# Mutating a nanobody against a colicin immunity protein

The target is a colicin immunity protein from Pseudomonadota.

Target sequence: MKFDLQRRYESADDFFALEGSIVMKLSAGAAIEICERAAEQGLVVSRVEGGIWHFPGFEARLDCIWDGADPPVDSTAANQNNLAAADFIRAESNVHDVFVVTAPHMTGW

Starting nanobody, numbered sequentially along the chain: QVQLQESGGGLVQAGGSLRLSCAVSGIAVSSANVYWYRQAPGKQRELVAIIFVYFGTNYADSAKGRFTISRDNTKNTVYLQMDNLKPEDTAVYYCNAAHSGVKYWGQGTQVTVSS

All structures and outcomes here are computational predictions, and none has been measured by experiment.

## 1. S31D

With S31D applied, predicted binding stays about the same. The mutation adds a negative charge to CDR1, but neither version docks convincingly, so there are no contacts to compare. The starting design remains the reference.

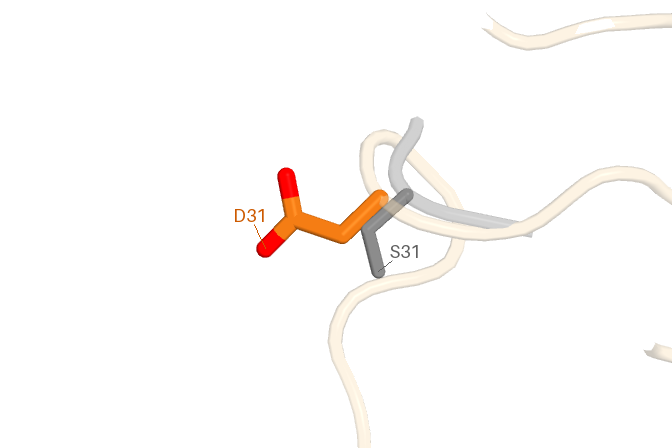
Close-up of S31D, with the old side chain gray and the new one orange; target residues, blue in these views, are too distant to be drawn. The close-ups each come from a single predicted structure, whose polar contacts are dashed; the description keeps to bonds found in a majority of the models.

## 2. N58R

The N58R mutant is predicted to engage the target less strongly than the reference. A long, positive side chain replaces a small amide in CDR2. With both poses uncertain, I cannot give a structural reason, and Asn58 stays.

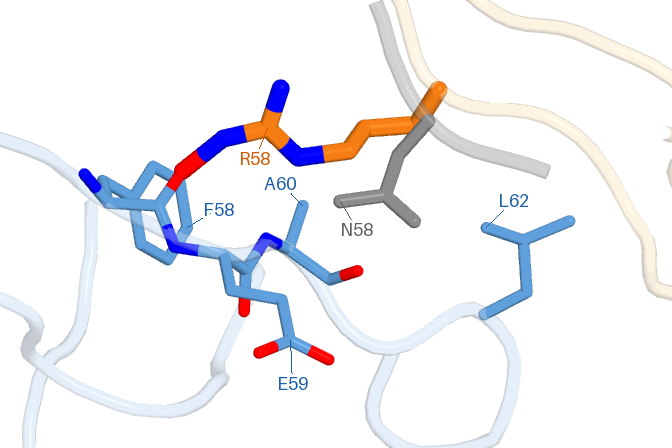
Close-up of N58R with target Phe58, Glu59, Ala60 and Leu62.

## 3. K103Y

Applied to the reference, K103Y disfavors binding in the model. CDR3 trades a flexible, positive side chain for an aromatic ring, but again no reliable pose explains the loss. Lys103 is kept.

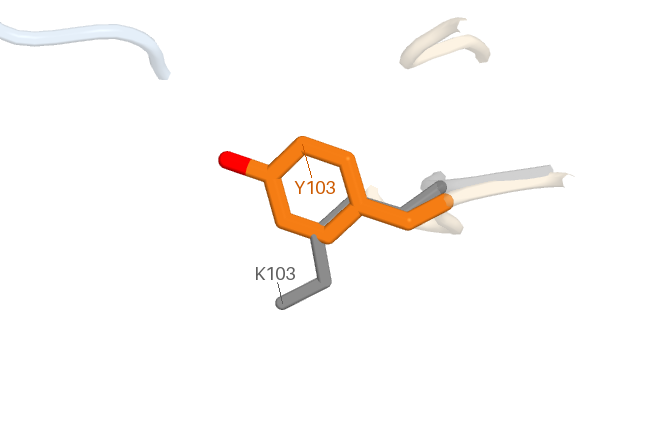
Close-up of K103Y, with the old binder laid onto the new pose and no target residue near enough to draw.

## 4. F52M

For F52M, predicted binding moves upward. The design with Phe52 has no dependable placement, whereas Met52, in CDR2, lightly brushes target Glu49. A flexible side chain may be easier to accommodate than the ring, though so faint a contact explains little. This mutant becomes the reference.

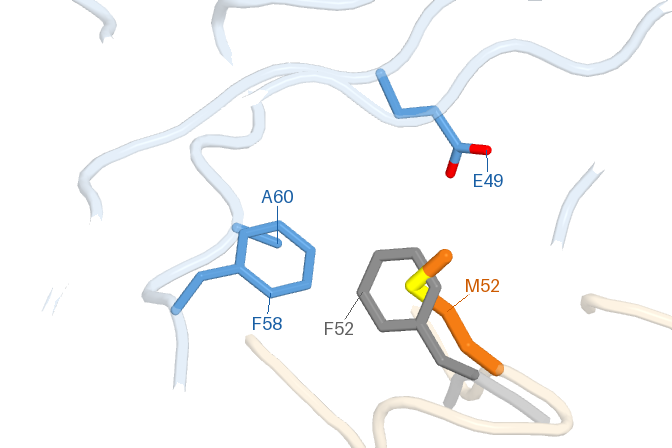
Close-up of F52M with target Glu49, Phe58 and Ala60.

## 5. V102L

With V102L applied, binding is expected to weaken. Val102 in CDR3 just reaches target Asp70 and Pro71, and with the slightly longer leucine the model no longer settles on a pose. The contacts do not say why, and the reference is unchanged.

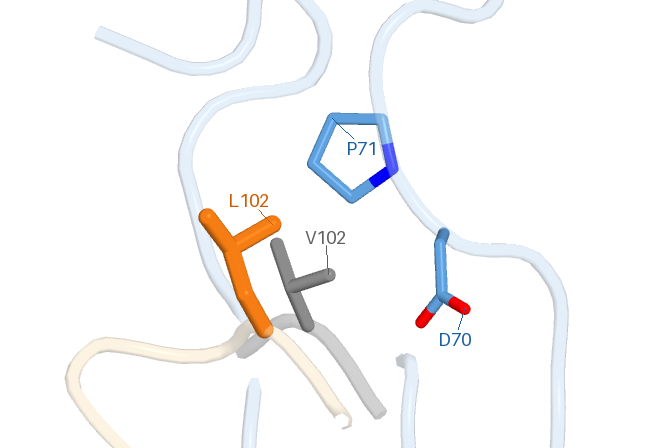
Close-up of V102L with target Asp70 and Pro71.

## 6. A98L+V102L

The A98L+V102L mutant is predicted to engage the target far more strongly than the reference. Both positions lie in CDR3. Ala98 only grazes target Arg47, while Leu98 packs against target Ile22 and Thr102. Leu102 now rests on target Pro71, which the valine scarcely reached.

Since V102L alone was unfavorable on the same reference, A98L is what turns the result around. I infer that its larger hydrophobic side chain seats the loop so that Leu102 can pack too. Without A98L on its own, we cannot tell whether Leu102 adds anything. Both mutations are carried forward.

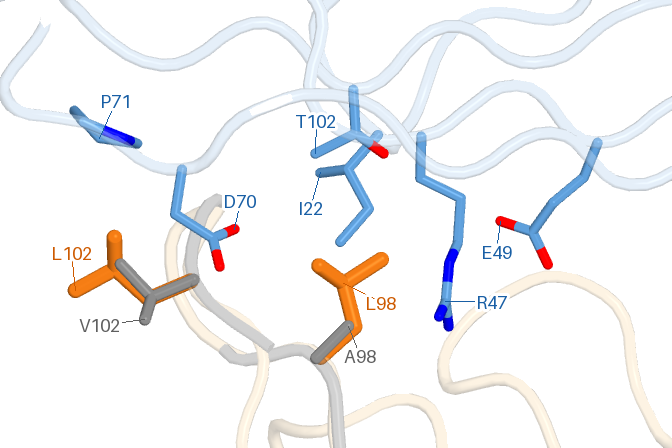
Close-up of A98L+V102L with target Ile22, Arg47, Glu49, Asp70, Pro71 and Thr102.

## 7. Y35F+K103S

Applied to the reference, Y35F+K103S strongly disfavors predicted binding, and the pose becomes unreliable. Tyr35 in CDR1 lies against target Arg47, Glu49 and Ile65 and hydrogen-bonds to Glu49. Lys103 forms salt bridges with target Asp67 and Asp70, hydrogen-bonds to the backbone of Ser46 and Gly68, and packs along Ser46 and Arg47.

Phenylalanine lacks the hydroxyl, and serine lacks both the charge and the reach. Either loss could be responsible, and neither mutation is kept.

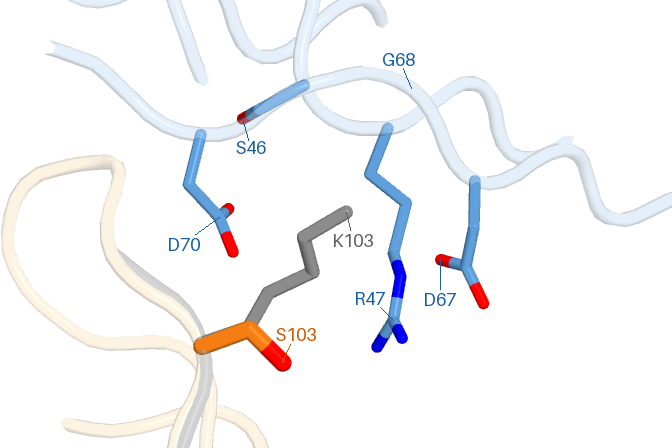
Close-up of K103S, with the mutant laid onto the earlier pose beside target Ser46, Arg47, Asp67, Gly68 and Asp70.

## 8. S100D

For S100D, computed binding moves downward. Ser100 in CDR3 makes glancing contact with target Pro104. Asp100 keeps this and also grazes target Ile22, while binder Lys103 gains packing on target Asp67. A carboxylate beside nonpolar residues, with no charged partner, plausibly costs more than these contacts return. Serine stays.

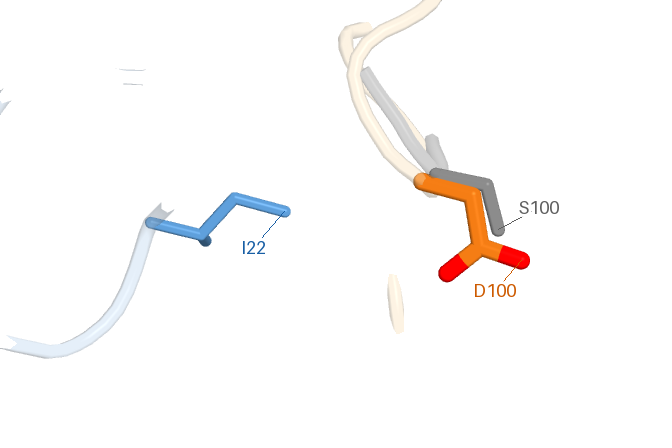
Close-up of S100D with target Ile22.

## 9. I50V+K103R

With I50V+K103R applied, predicted binding falls sharply and no trustworthy pose remains. Both mutations look conservative, but valine shortens Ile50, the CDR2 side chain that packs against target Leu62. Arginine keeps the charge of Lys103, yet its broad guanidinium may not fit among the target's backbone carbonyls and aspartates. The two effects cannot be separated, and the reference stands.

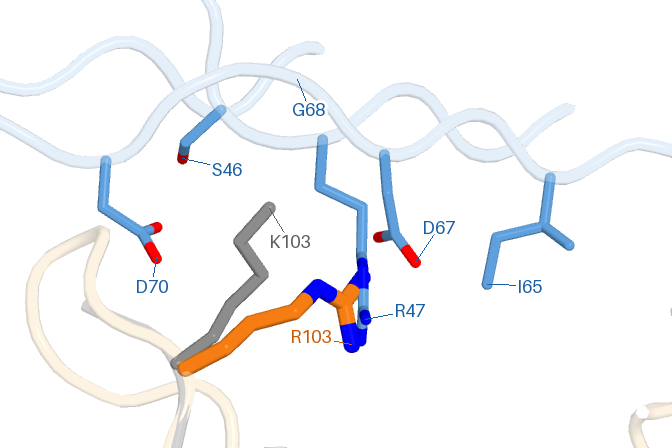
Close-up of K103R, with the mutant laid onto the earlier pose beside target Ser46, Arg47, Ile65, Asp67, Gly68 and Asp70.

## 10. N96Y

The N96Y mutant is predicted to bind far less strongly than the reference. Asn96, at the base of CDR3, hydrogen-bonds to target Arg47, and with tyrosine the design loses its defined placement. The ring is probably too bulky beside an arginine that binder Tyr35 and Lys103 also contact. Asn96 is retained.

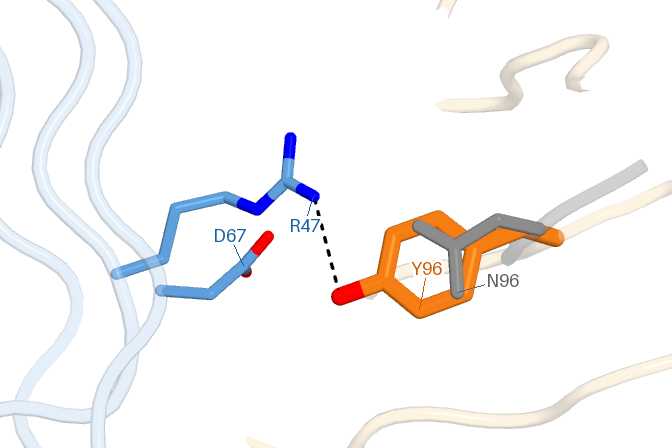
Close-up of N96Y with target Arg47 and Asp67.

## 11. Y54E

Applied to the reference, Y54E heavily disfavors binding in the model. Tyr54 in CDR2 packs against target Val23, whereas Glu54 loses that contact and merely skims target Leu5. Binder Lys103 picks up packing on target Asp67, which evidently does not compensate. This nonpolar patch seems a poor home for a charge, and the mutation is dropped.

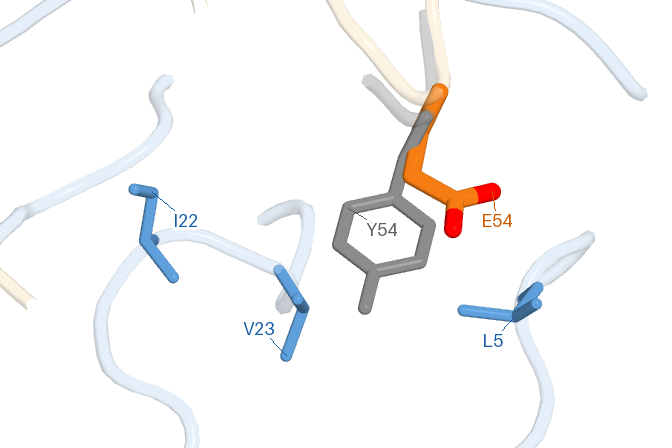
Close-up of Y54E with target Leu5, Ile22 and Val23.

## 12. M52Y

For M52Y, predicted binding moves sharply upward. Met52 only brushes target Glu49 and Ala60, but Tyr52 packs against both and hydrogen-bonds to Glu49. Binder Asn58 also comes to rest on target Ala60.

The ring appears to fill the space while the hydroxyl satisfies the carboxylate. The original phenylalanine could not make that bond, although it also sat in a design with a different CDR3, so the comparison does not isolate the hydroxyl. This mutant is the new reference.

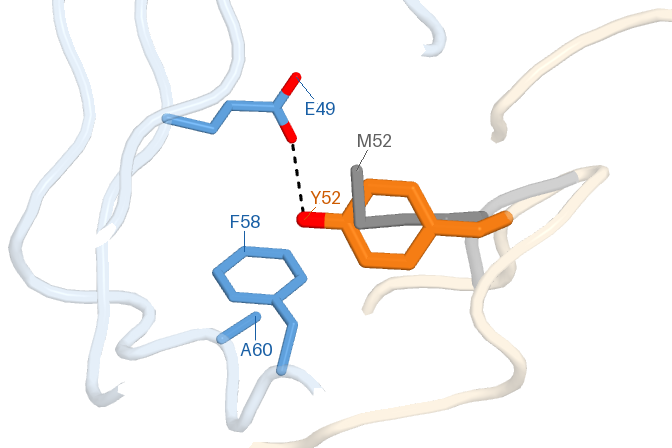
Close-up of M52Y with target Glu49, Phe58 and Ala60.

## 13. Y52E

With Y52E applied, binding is expected to weaken. The tyrosine's packing and hydrogen bond disappear, and Glu52 puts a negative charge next to target Glu49, which likely repels it. Elsewhere, binder Arg45 gains a salt bridge to target Asp67 and binder Lys103 packs against target Asp70, without making up the loss. Tyr52 stays.

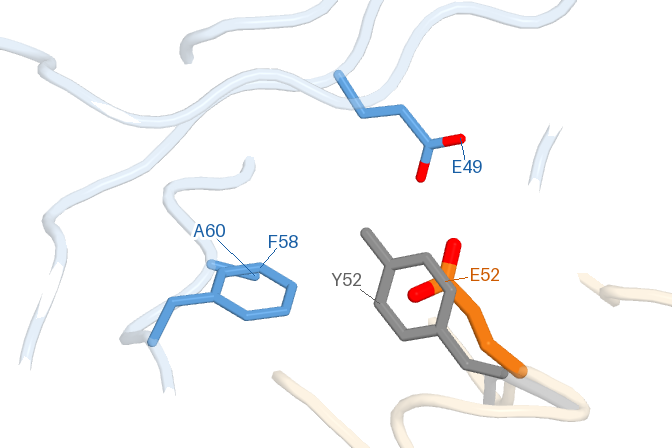
Close-up of Y52E with target Glu49, Phe58 and Ala60.

## 14. F55H

The F55H mutant is predicted to engage the target about as strongly as the reference. Phe55 in CDR2 nestles among target Val23, Lys25, Phe58 and Val100. His55 keeps the packing on Lys25 and Phe58 and exchanges the valine contacts for a hydrogen bond to the Val23 backbone. That looks like an even trade, and Phe55 is kept.

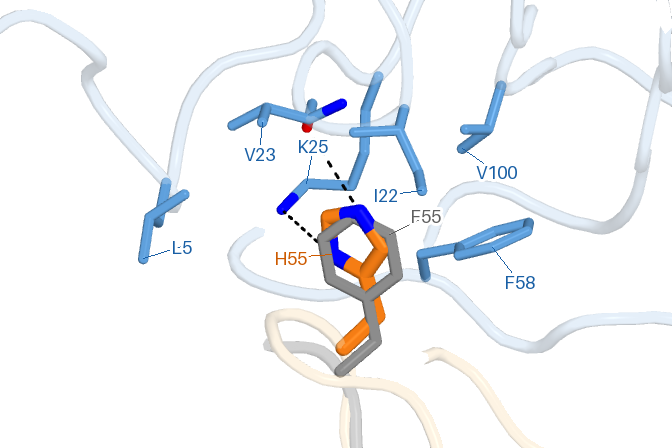
Close-up of F55H with target Leu5, Ile22, Val23, Lys25, Phe58 and Val100.

## 15. Y52P+L102E

Applied to the reference, Y52P+L102E strongly disfavors predicted binding and leaves the docking uncertain. Proline cannot reproduce the contacts of Tyr52 with target Glu49 and Ala60, and it may distort CDR2. Glutamate replaces the leucine lying on target Pro71 with a negative charge, possibly near target Asp70. Either could account for the result, and neither is adopted.

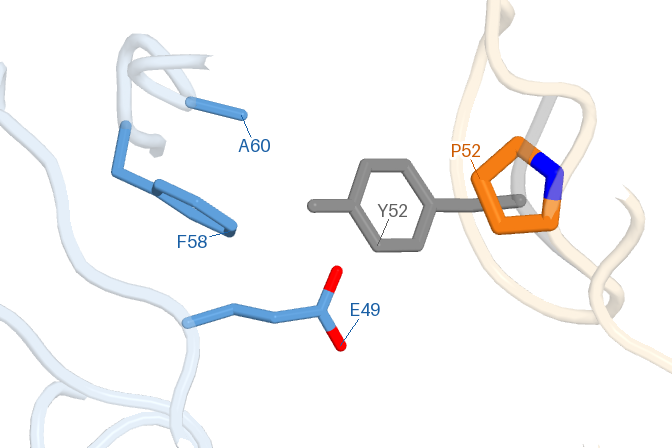
Close-up of Y52P with target Glu49, Phe58 and Ala60.

## 16. Y54L

For Y54L, predicted binding shows no clear shift. In this reference, Tyr54 contacts target Met1 and Val23, and leucine keeps only Val23. Taken with Y54E, this suggests that the position needs nonpolar contact with Val23 more than it needs a ring. The reference is unchanged.

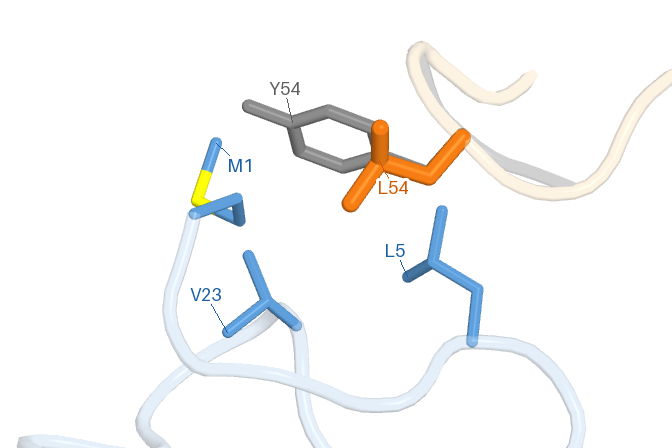
Close-up of Y54L with target Met1, Leu5 and Val23.

## What this target wants from a binder

The best design is mutant 12, which differs from the start by F52Y+A98L+V102L. It is predicted to bind far better and has a confidently modelled interface.

Final sequence: QVQLQESGGGLVQAGGSLRLSCAVSGIAVSSANVYWYRQAPGKQRELVAIIYVYFGTNYADSAKGRFTISRDNTKNTVYLQMDNLKPEDTAVYYCNALHSGLKYWGQGTQVTVSS

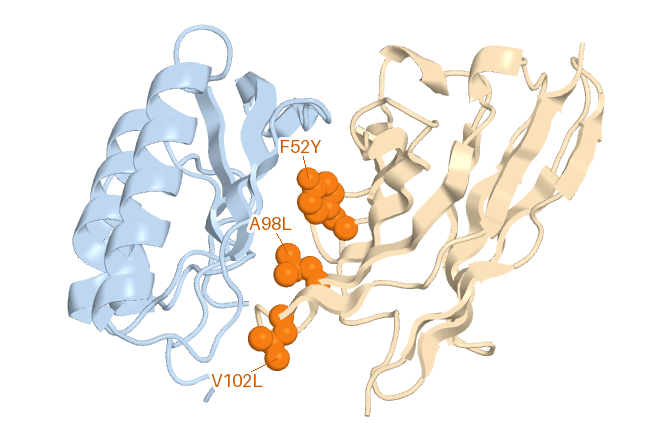
The whole final complex, with the target pale blue, the binder pale orange and the side chains that differ from the start as orange spheres.

The predictions favor a polar core built around target Arg47 and Glu49. Binder Tyr35 and Tyr52 combine ring packing with hydrogen bonds to Glu49, while the compact Asn96 and framework Tyr37 hydrogen-bond to Arg47. Alongside them, binder Lys103 reaches target Asp67, Asp70 and the nearby backbone. Lysine looks the safest choice there, though its serine and arginine replacements were tried only with other mutations.

Around that core, the models favor hydrophobic packing: binder Leu98 on target Thr102, binder Leu102 on target Pro71 (favorable only in company with Leu98), and binder Ile50 and Leu47 on target Leu62. The patch around target Val23 is more permissive, accepting tyrosine or leucine at binder position 54 and phenylalanine or histidine at 55.

The predictions argue against acidic side chains at binder positions 52, 54 and 100, where they would face a like charge or a nonpolar surface, and against a bulky ring at 96.